# Antibody variants against a Vibrionaceae DUF3617 domain-containing protein

A tryptophan sits among leucine and methionine side chains at the site examined here, on a DUF3617 domain-containing protein from Vibrionaceae. The binder is an antibody Fv, followed through a ranked series of variants.

Target sequence: MKRKLLGLLMFSFPCLALSSGGYEVSVMVKDAEKELIFPSLEMPFFGQTVISHAGDCAYSGKLTQESETTIRLEGKMSCHYKEGDSFMDMPALSLDGSGQVASIELGDGDAHMWKYNVEVKPIN

Starting binder: VH: EVQLVESGAEVKKPGSSVKVSCKASGDTFSNSAISWVRQAPGQGLEWMGGIIPFYWLINYAQKFQGRVTITADESTSTAYMELSSLRSEDTAVYYCAREDIEFDDSDYYFGPMDVWGQGTTVTVSS VL: QSALTQPASVSGSLGQSVTISCTGSSSDIGDDNYVSWYQQHPGKAPNLMIYDDERASGVSNRFSGSKSGNTASLTISGLQAEDEADYYCSSSKKIIGPVFGGGTKLTVL

Predicted structure:
């Protein structure tokens, strides 16, 4: 009766391809010349909030499964600057579950550019 | 021309929530930042937060963070502001206002508000 | 409390000029932010008059804005009866939404 495991492998369950260990999320936020590189967020489970800190800011990320092949990252950032506090909901990102880099930029491309860069990698 | 039309007046009990809508006329929504500004009776203007619907970038004022939720529906050119855990101090006129964001002319997400809604009166009373 | 300080009231006679001040910290009013001015008549929504040193579309050239140090100023020349309203300054900050002054009631005598 050793063919049971062989039958399961024939169906190629998505959980084997998706996330034996969850995802590592790398976040960078740039505001003009100021660049914040957050320590990688390890997200072993969907639906859990993970927090990372850089400079005067905290980034809070949550991953959810969007489809069989895509994941959704929802981020929030709070900062305590000299000029005042900032509380942002970041643009939500739909990302490939095999790994992806995504970037969003705002501004005129010269001065006051804002950038949100995310890389997700499966943890195996 | 651009117009913002807000939903009608609301009377609410303490502890409840209110959701105000702001519909943009014309084809302006994709180039807009929509802000929410309130004014209590006899008081000044107070920025609550804003959204850039094209990017789904949302920023909240510290005072309202955790109680306000700002959203948009691009298919209907409508922005929404929901304020929860209402108190009598939340009695105010709630305005939506927009900035025409052009990448070559804008340095900030929430700058000058050149078009305003008519205002929505929210009364919170026992 | 307002981050920007305005006088509570200002008055002037028909045909004269008045100036309304708006003072903030260096982070509220400085080189890296724009100051805007709004006019509000009773029962009406605010109306954008000035952003930075430029008049909004359709605004009379009797209205002008300037900024020096940590103080912005709105000057209204040739005062008319319809100028009687509340006036608010606002400072746009980079990633931190705008802030408003406490407002100034202009009375035309």
């Amino acid at each position: 009766m050793k063919r049971k495991l062989l039958g399961l492998l024939m169906f190629s369950f998505p959980c084997l391809a998706l996330s034996s260990g969850g995802y590592e999320v790398s976040v960078m936020v740039k505001d003009a010349e100021k660049e914040l590189i957050f320590p990688s967020l390890e997200m072993p489970f969907f639906g859990q909030t993970v927090i990372s800190h850089a400079g005067d800011c905290a980034y809070s990320g949550k991953l959810t499964q969007e489809s069989e092949t895509t994941i959704r990252l929802e981020g929030k950032m709070s900062c305590h600057y000299k000029e005042g506090d900032s509380f942002m909901d970041m643009p939500a990102l739909s990302l490939d579950g095999s790994g992806q880099v995504a970037s969003i930029e705002l501004g005129d491309g010269d001065a006051h550019m804002w950038k949100y860069n995310v890389e997700v990698k499966p943890i195996n | 021309e651009v117009q913002l039309v807000e939903s009608g007046a609301e009377v609410k009990k303490p502890g409840s929530s209110v959701k105000v809508s702001c519909k943009a006329s014309g084809d302006t929504f994709s180039n807009s930042a929509i802000s929410w500004v309130r004014q209590a009776p006899g008081q000044g203007l107070e920025w609550m937060g804003g959204i850039i619907p094209f990017y789904w970038l949302i920023n909240y004022a510290q005072k309202f963070q955790g109680r306000v939720t700002i959203t948009a529906d691009e298919s209907t050119s409508t922005a929404y502001m929901e304020l929860s855990s209402l108190r009598s101090e939340d009695t105010a006129v709630y305005y939506c206002a927009r900035e025409d964001i052009e990448f070559d002319d804008s340095d900030y997400y929430f700058g000058p508000m050149d078009v305003w809604g008519q205002g929505t009166t929210v009364t919170v009373s026992s | 409390q307002s981050a920007l300080t305005q006088p509570a009231s200002v008055s002037g006679s028909l045909g004269q000029s008045v100036t309304i001040s708006c003072t903030g910290s260096s982070s509220d009013i400085g080189d890296d932010n724009y100051v805007s001015w709004y006019q509000q008549h009773p029962g009406k929504a605010p109306n954008l008059m000035i952003y930075d040193d430029e008049r909004a579309s359709g605004v009379s050239n009797r209205f002008s804005g300037s900024k020096s140090g940590n103080t912005a100023s709105l000057t209204i020349s040739g005062l008319q009866a319809e100028d009687e309203a509340d006036y608010y300054c606002s400072s746009s900050k980079k990633i931190i939404g705008p802030v408003f002054g406490g407002g100034t009631k202009l009375t035309v005598l």

Structures and outcomes alike are computed, and no assay stands behind any comparison. Numbering is sequential along each chain, and binder residues are marked heavy or light.

At the start, heavy L57 and Y109 rest against that tryptophan, target W114. Heavy I58 and Y60 form backbone hydrogen bonds with target D89 and F87, while the light chain meets the stretch around target E83.

## Round 1

Heavy W56→F alters a CDR-H2 residue that grazes target D89, M90 and P91, and heavy D107→S a CDR-H3 residue lying against target H112. Together they leave the Fv a stronger predicted binder, and both are carried forward.

Heavy F56 remains peripheral, while heavy S107 hydrogen-bonds to target D31. The pose shifts: heavy S106 pairs backbones with target A32, heavy L57 reaches target P91, and light I95 meets target D31. Removing a negative charge near target D31 may help, but neither mutation is tested alone.

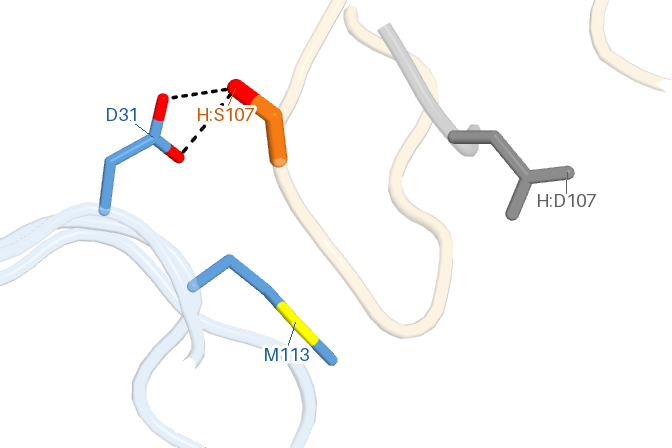
Heavy D107→S (old side chain gray, new orange) beside target D31 and M113 (blue), with the old binder laid onto the new pose. These views use one predicted model apiece and draw its polar contacts as dashes; a bond that most other predictions lack is treated as absent in the text.

## Round 2

This variant carries heavy E99→G and F110→Y, at CDR-H3 positions without steady target contact. Predicted affinity increases greatly relative to the parent sequence, and both mutations are kept.

Neither new residue settles against the target, so contacts do not explain the gain. An effect on loop shape is possible.

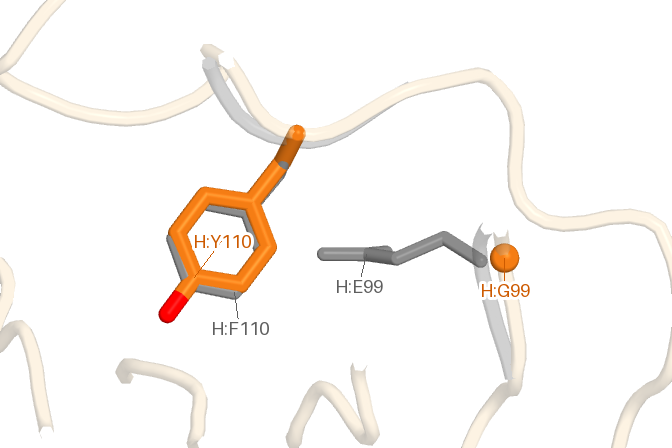
Heavy E99→G and F110→Y, with no target residue near enough to draw.

## Round 3

Heavy F103→N replaces a ring lying across target L106, G107, D108 and M113, and heavy D105→W an aspartate that brushes target M113. With both in place, predicted binding falls sharply, and the parent sequence stands.

Heavy N103 only grazes target M1, and heavy W105 finds no steady partner. Heavy L57 and Y108 both lose target L106, and the latter also loses target W114. The pair probably unsettles the hydrophobic packing.

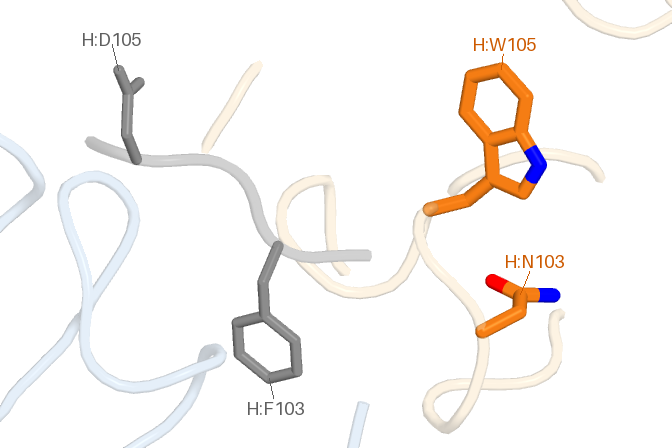
Heavy F103→N and D105→W, with the old binder laid onto the new pose and no target residue in range.

## Round 4

The mutations are heavy D105→S, at the fringe of target M113, and heavy Y108→F, where the tyrosine covers target L106 and W114. The predicted outcome for binding is essentially no change, and neither is kept.

Heavy S105 skims target A32. Heavy F108 holds the tyrosine's partners and adds target M88, although heavy L57 loses target L106. The hydroxyl appears dispensable.

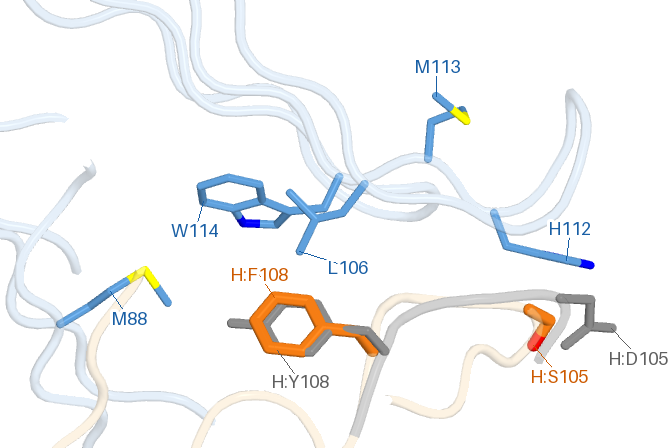
Heavy Y108→F and D105→S with target M88, L106, H112, M113 and W114.

## Round 5

Light I96→F enlarges a CDR-L3 residue resting on target E83 and G84. It leaves the Fv an equally good predicted binder and is not retained.

The ring also reaches target Y81, D85 and S86. However, light K93 loses its hydrogen bond to the target E83 backbone and heavy L57 loses target L106, so gains and losses may cancel.

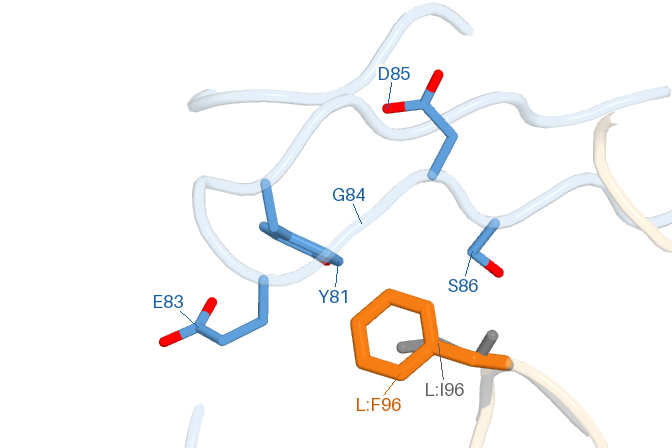
Light I96→F with target Y81, E83, G84, D85 and S86.

## Round 6

Variant heavy L57→F replaces the leucine nestled against target M88, L106 and W114. Modelled affinity decreases greatly relative to the parent sequence, so leucine stays.

Phenylalanine touches the same residues, so no lost partner accounts for the drop. Its larger, flat ring may fit poorly in a space that suits a branched side chain.

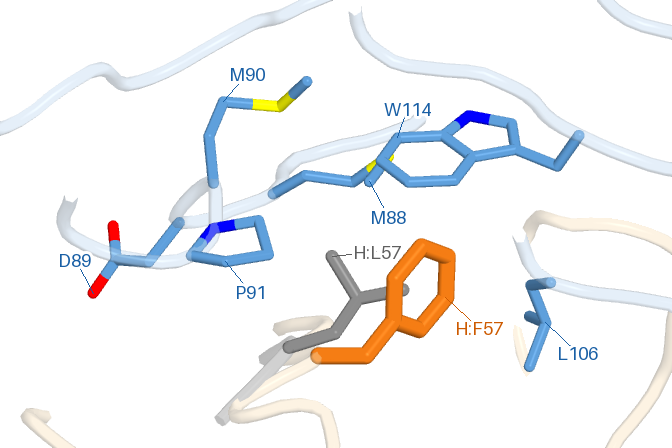
Heavy L57→F among target M88, P91, L106 and W114.

## Round 7

Light I96→A shortens the side chain that meets target E83 and G84. With alanine in place, predicted binding falls, and the mutation is dropped.

Alanine makes only glancing contact with target D85, and heavy F103 loses target D108. A lone methyl group may offer this edge of the site too little.

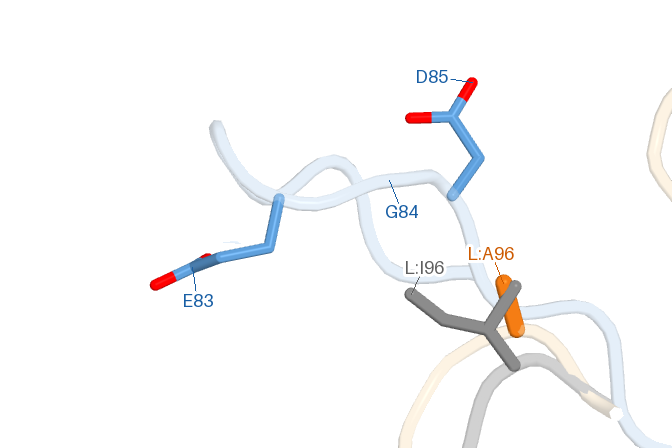
Light I96→A with target E83, G84 and D85.

## Round 8

Heavy L57→A trims the contact with target M88, L106 and W114, while heavy P112→G replaces a CDR-H3 proline with no steady target partner. The computed outcome for binding is a steep decline, and the parent sequence stands.

Heavy A57 scarcely reaches target M88 and D89, and heavy G112 remains unengaged. Heavy Q62 loses its packing with target D85, as does light S27 with target E83. An underfilled hydrophobic patch is a likely cause, though glycine may also loosen the loop.

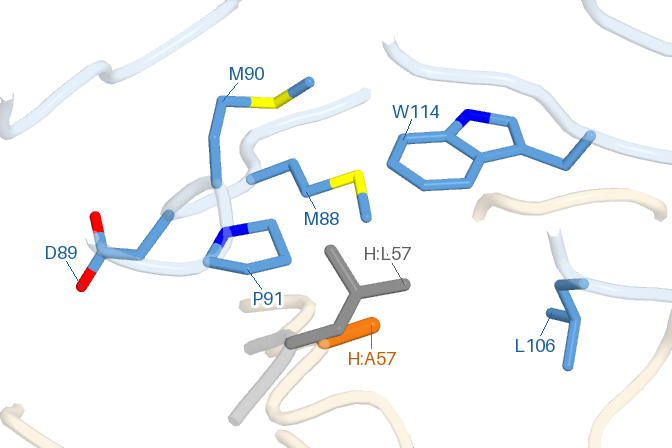
Heavy L57→A among target M88, D89, L106 and W114.

## Round 9

Heavy F56→L removes a ring that skirts target D89, M90 and P91. It leaves the Fv about as good a predicted binder and is not carried forward.

Leucine makes the same faint contacts, suggesting that aromaticity adds little here.

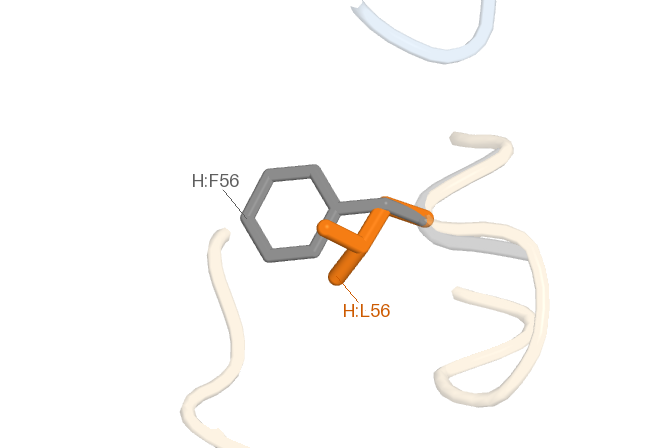
Heavy F56→L, with no target residue close enough to show.

## Round 10

This variant combines heavy Y108→E, at the ring covering target L106 and W114, with light I95→L, beside target D31. Predicted affinity decreases greatly relative to the parent sequence, and both mutations are discarded.

Heavy E108 has no steady contact, and the pose shifts. Heavy L57 and F103 lose target L106, and the latter also loses target G107. Light L95 keeps target D31, adding target M88 and a backbone hydrogen bond to target S86, while light K94 forms a salt bridge with target D31. These gains probably cannot offset trading a ring for a charge at the hydrophobic patch.

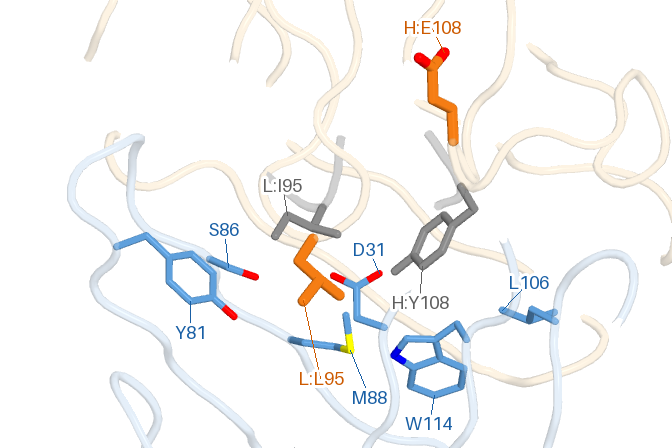
Light I95→L and heavy Y108→E with target D31, S86, M88, L106 and W114.

## Round 11

Heavy F56→E introduces a charge where phenylalanine brushes target D89, M90 and P91. With glutamate in place, predicted binding rises, and the mutation joins the parent sequence.

The contacts remain just as faint and do not explain the result. A polar side chain may suit this peripheral position better than phenylalanine or leucine.

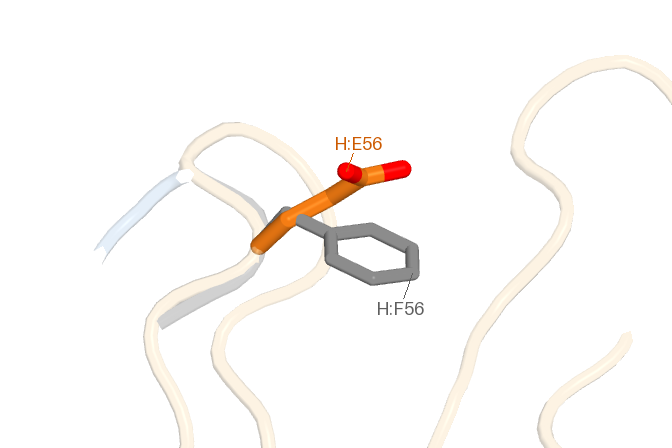
Heavy F56→E, with no target residue within drawing range.

## Round 12

Heavy E56→K reverses the charge near target D89, M90 and P91, and light S27→K replaces a CDR-L1 serine touching target E83. The expected outcome for binding is no real change, and neither is kept.

Heavy K56 stays marginal, and light K27 grazes target K82 and E83. Light N33 and K94 gain hydrogen bonds to target E83, while packing lapses between heavy L57 and target M88 and between heavy Q62 and target D85. Polarity may matter more than charge sign at heavy 56, although compensation is possible.

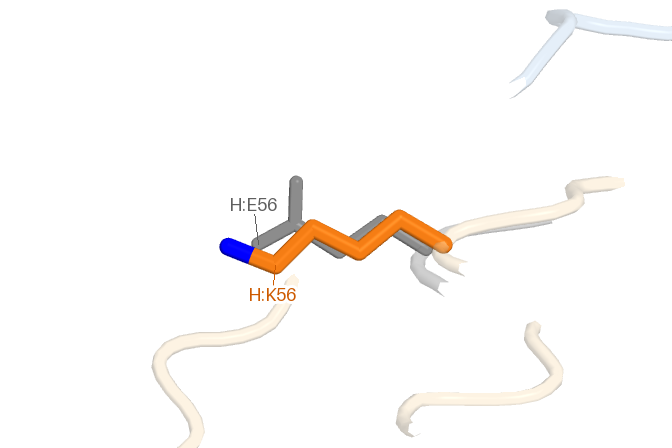
Heavy E56→K, with no target residue near enough to appear.

## Round 13

Heavy F103→S removes the ring spanning target L106, G107, D108 and M113, and light I95→R replaces the isoleucine against target D31. The pair leaves the Fv an equally good predicted binder and is not retained.

Heavy S103 holds only target M113, and heavy Q62 loses its packing with target D85. Light R95 adds a salt bridge to target D31 and a backbone hydrogen bond to target S86, which may make up for the missing ring.

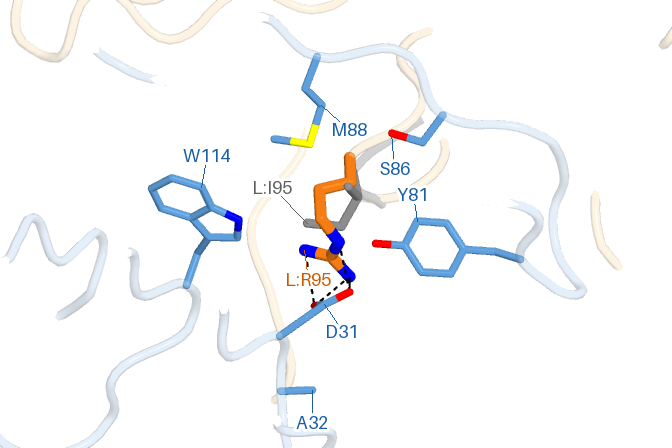
Light I95→R with target D31, Y81, S86, M88 and W114.

## Round 14

This variant carries heavy D104→L, where aspartate skims target M113, and light S27→H, where serine meets target E83. Computed affinity roughly matches that of the parent sequence, which stands.

Heavy L104 has no steady partner, while light H27 lies against target K82 and E83. Both positions seem tolerant.

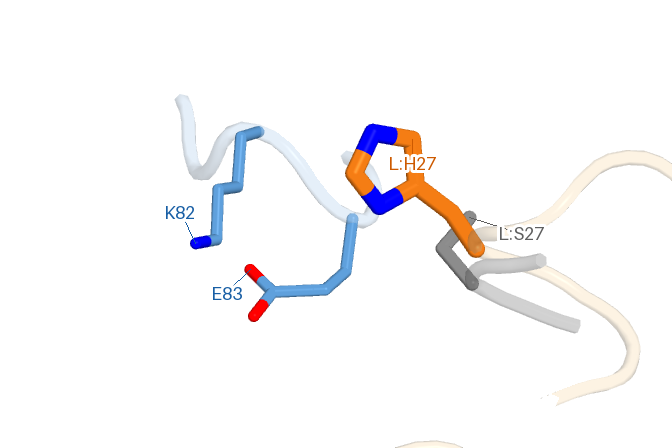
Light S27→H with target K82 and E83.

## Round 15

Heavy Y108→F alters the ring on target L106 and W114, and light I96→Y the residue on target E83 and G84. With both in place, predicted binding stays level, and neither is kept.

Heavy F108 contacts target M88 and W114, and light Y96 contacts target G84 and D85. Light S27 and K93 lose target E83. As before, these aromatic substitutions appear tolerated without benefit.

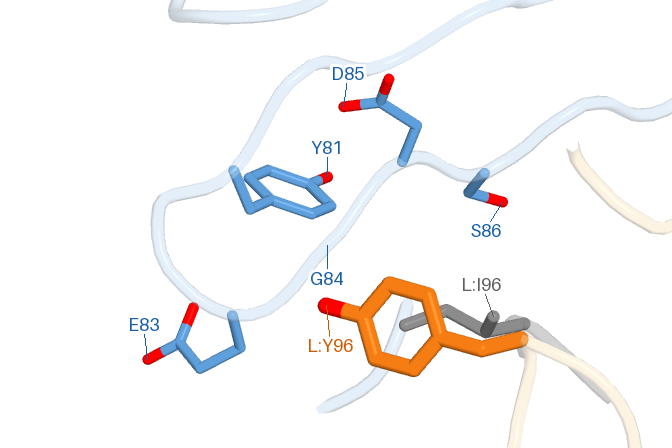
Light I96→Y with target Y81, E83, G84, D85 and S86.

## Round 16

Light I96→N puts an amide where isoleucine rests on target E83 and G84. The predicted outcome for binding is no appreciable change, and the parent sequence stands.

Asparagine only brushes target D85. Light S27 and K93 lose target E83, while light I95 exchanges target D31 for E83. Alanine makes similarly faint contact yet fares worse, so side-chain size or this rearrangement may matter more than direct packing.

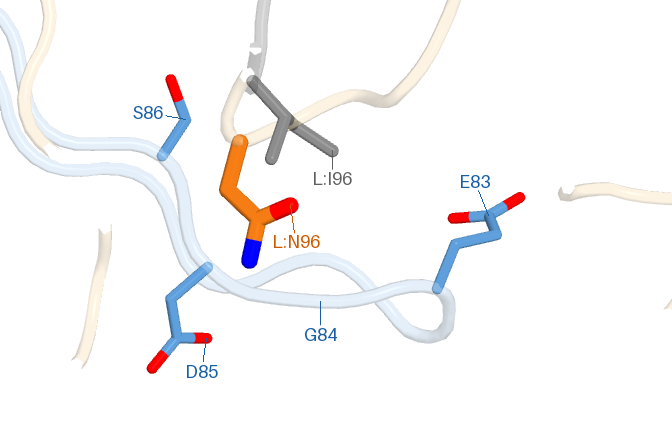
Light I96→N with target E83, G84, D85 and S86.

## What the target wants from a binder

The best design is the round 11 variant, carrying heavy W56→E, E99→G, D107→S and F110→Y relative to the start. Its predicted binding is far better, and its interface is modelled with confidence.

Final binder: VH: EVQLVESGAEVKKPGSSVKVSCKASGDTFSNSAISWVRQAPGQGLEWMGGIIPFYELINYAQKFQGRVTITADESTSTAYMELSSLRSEDTAVYYCARGDIEFDDSSYYYGPMDVWGQGTTVTVSS VL: QSALTQPASVSGSLGQSVTISCTGSSSDIGDDNYVSWYQQHPGKAPNLMIYDDERASGVSNRFSGSKSGNTASLTISGLQAEDEADYYCSSSKKIIGPVFGGGTKLTVL

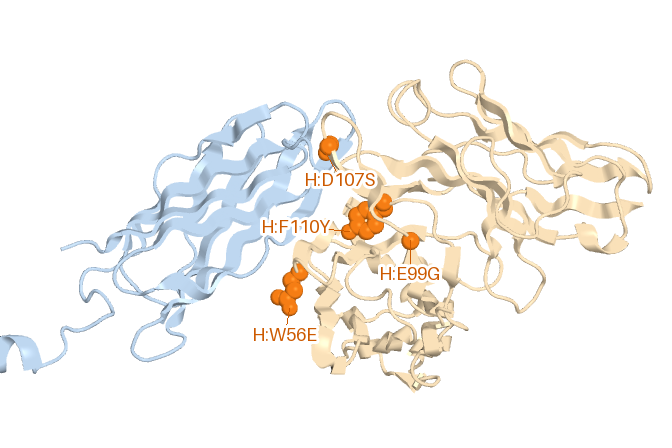
The whole final complex, with the target pale blue, the binder pale orange and side chains that differ from the start as orange spheres.

The predictions favor close hydrophobic cover of target M88, L106 and W114, with leucine at heavy 57 and tyrosine or phenylalanine at heavy 108. Heavy F103 extends that cover, and its replacement is tolerated only in the variant that also has light R95. Heavy Y55 on target I104 and L106, and the backbone pairing of heavy I58 and Y60 with target D89 and F87, appear in both starting and final designs but are untested by mutation.

Around this core, the predictions favor a polar residue at heavy 56 and something larger than alanine at light 96. They also favor heavy G99, S107 and Y110, although none is assessed alone. The clearest thing to avoid is phenylalanine at heavy 57. On the evidence of paired mutations, the predictions also disfavor alanine there, glutamate at heavy 108, and heavy N103 combined with W105.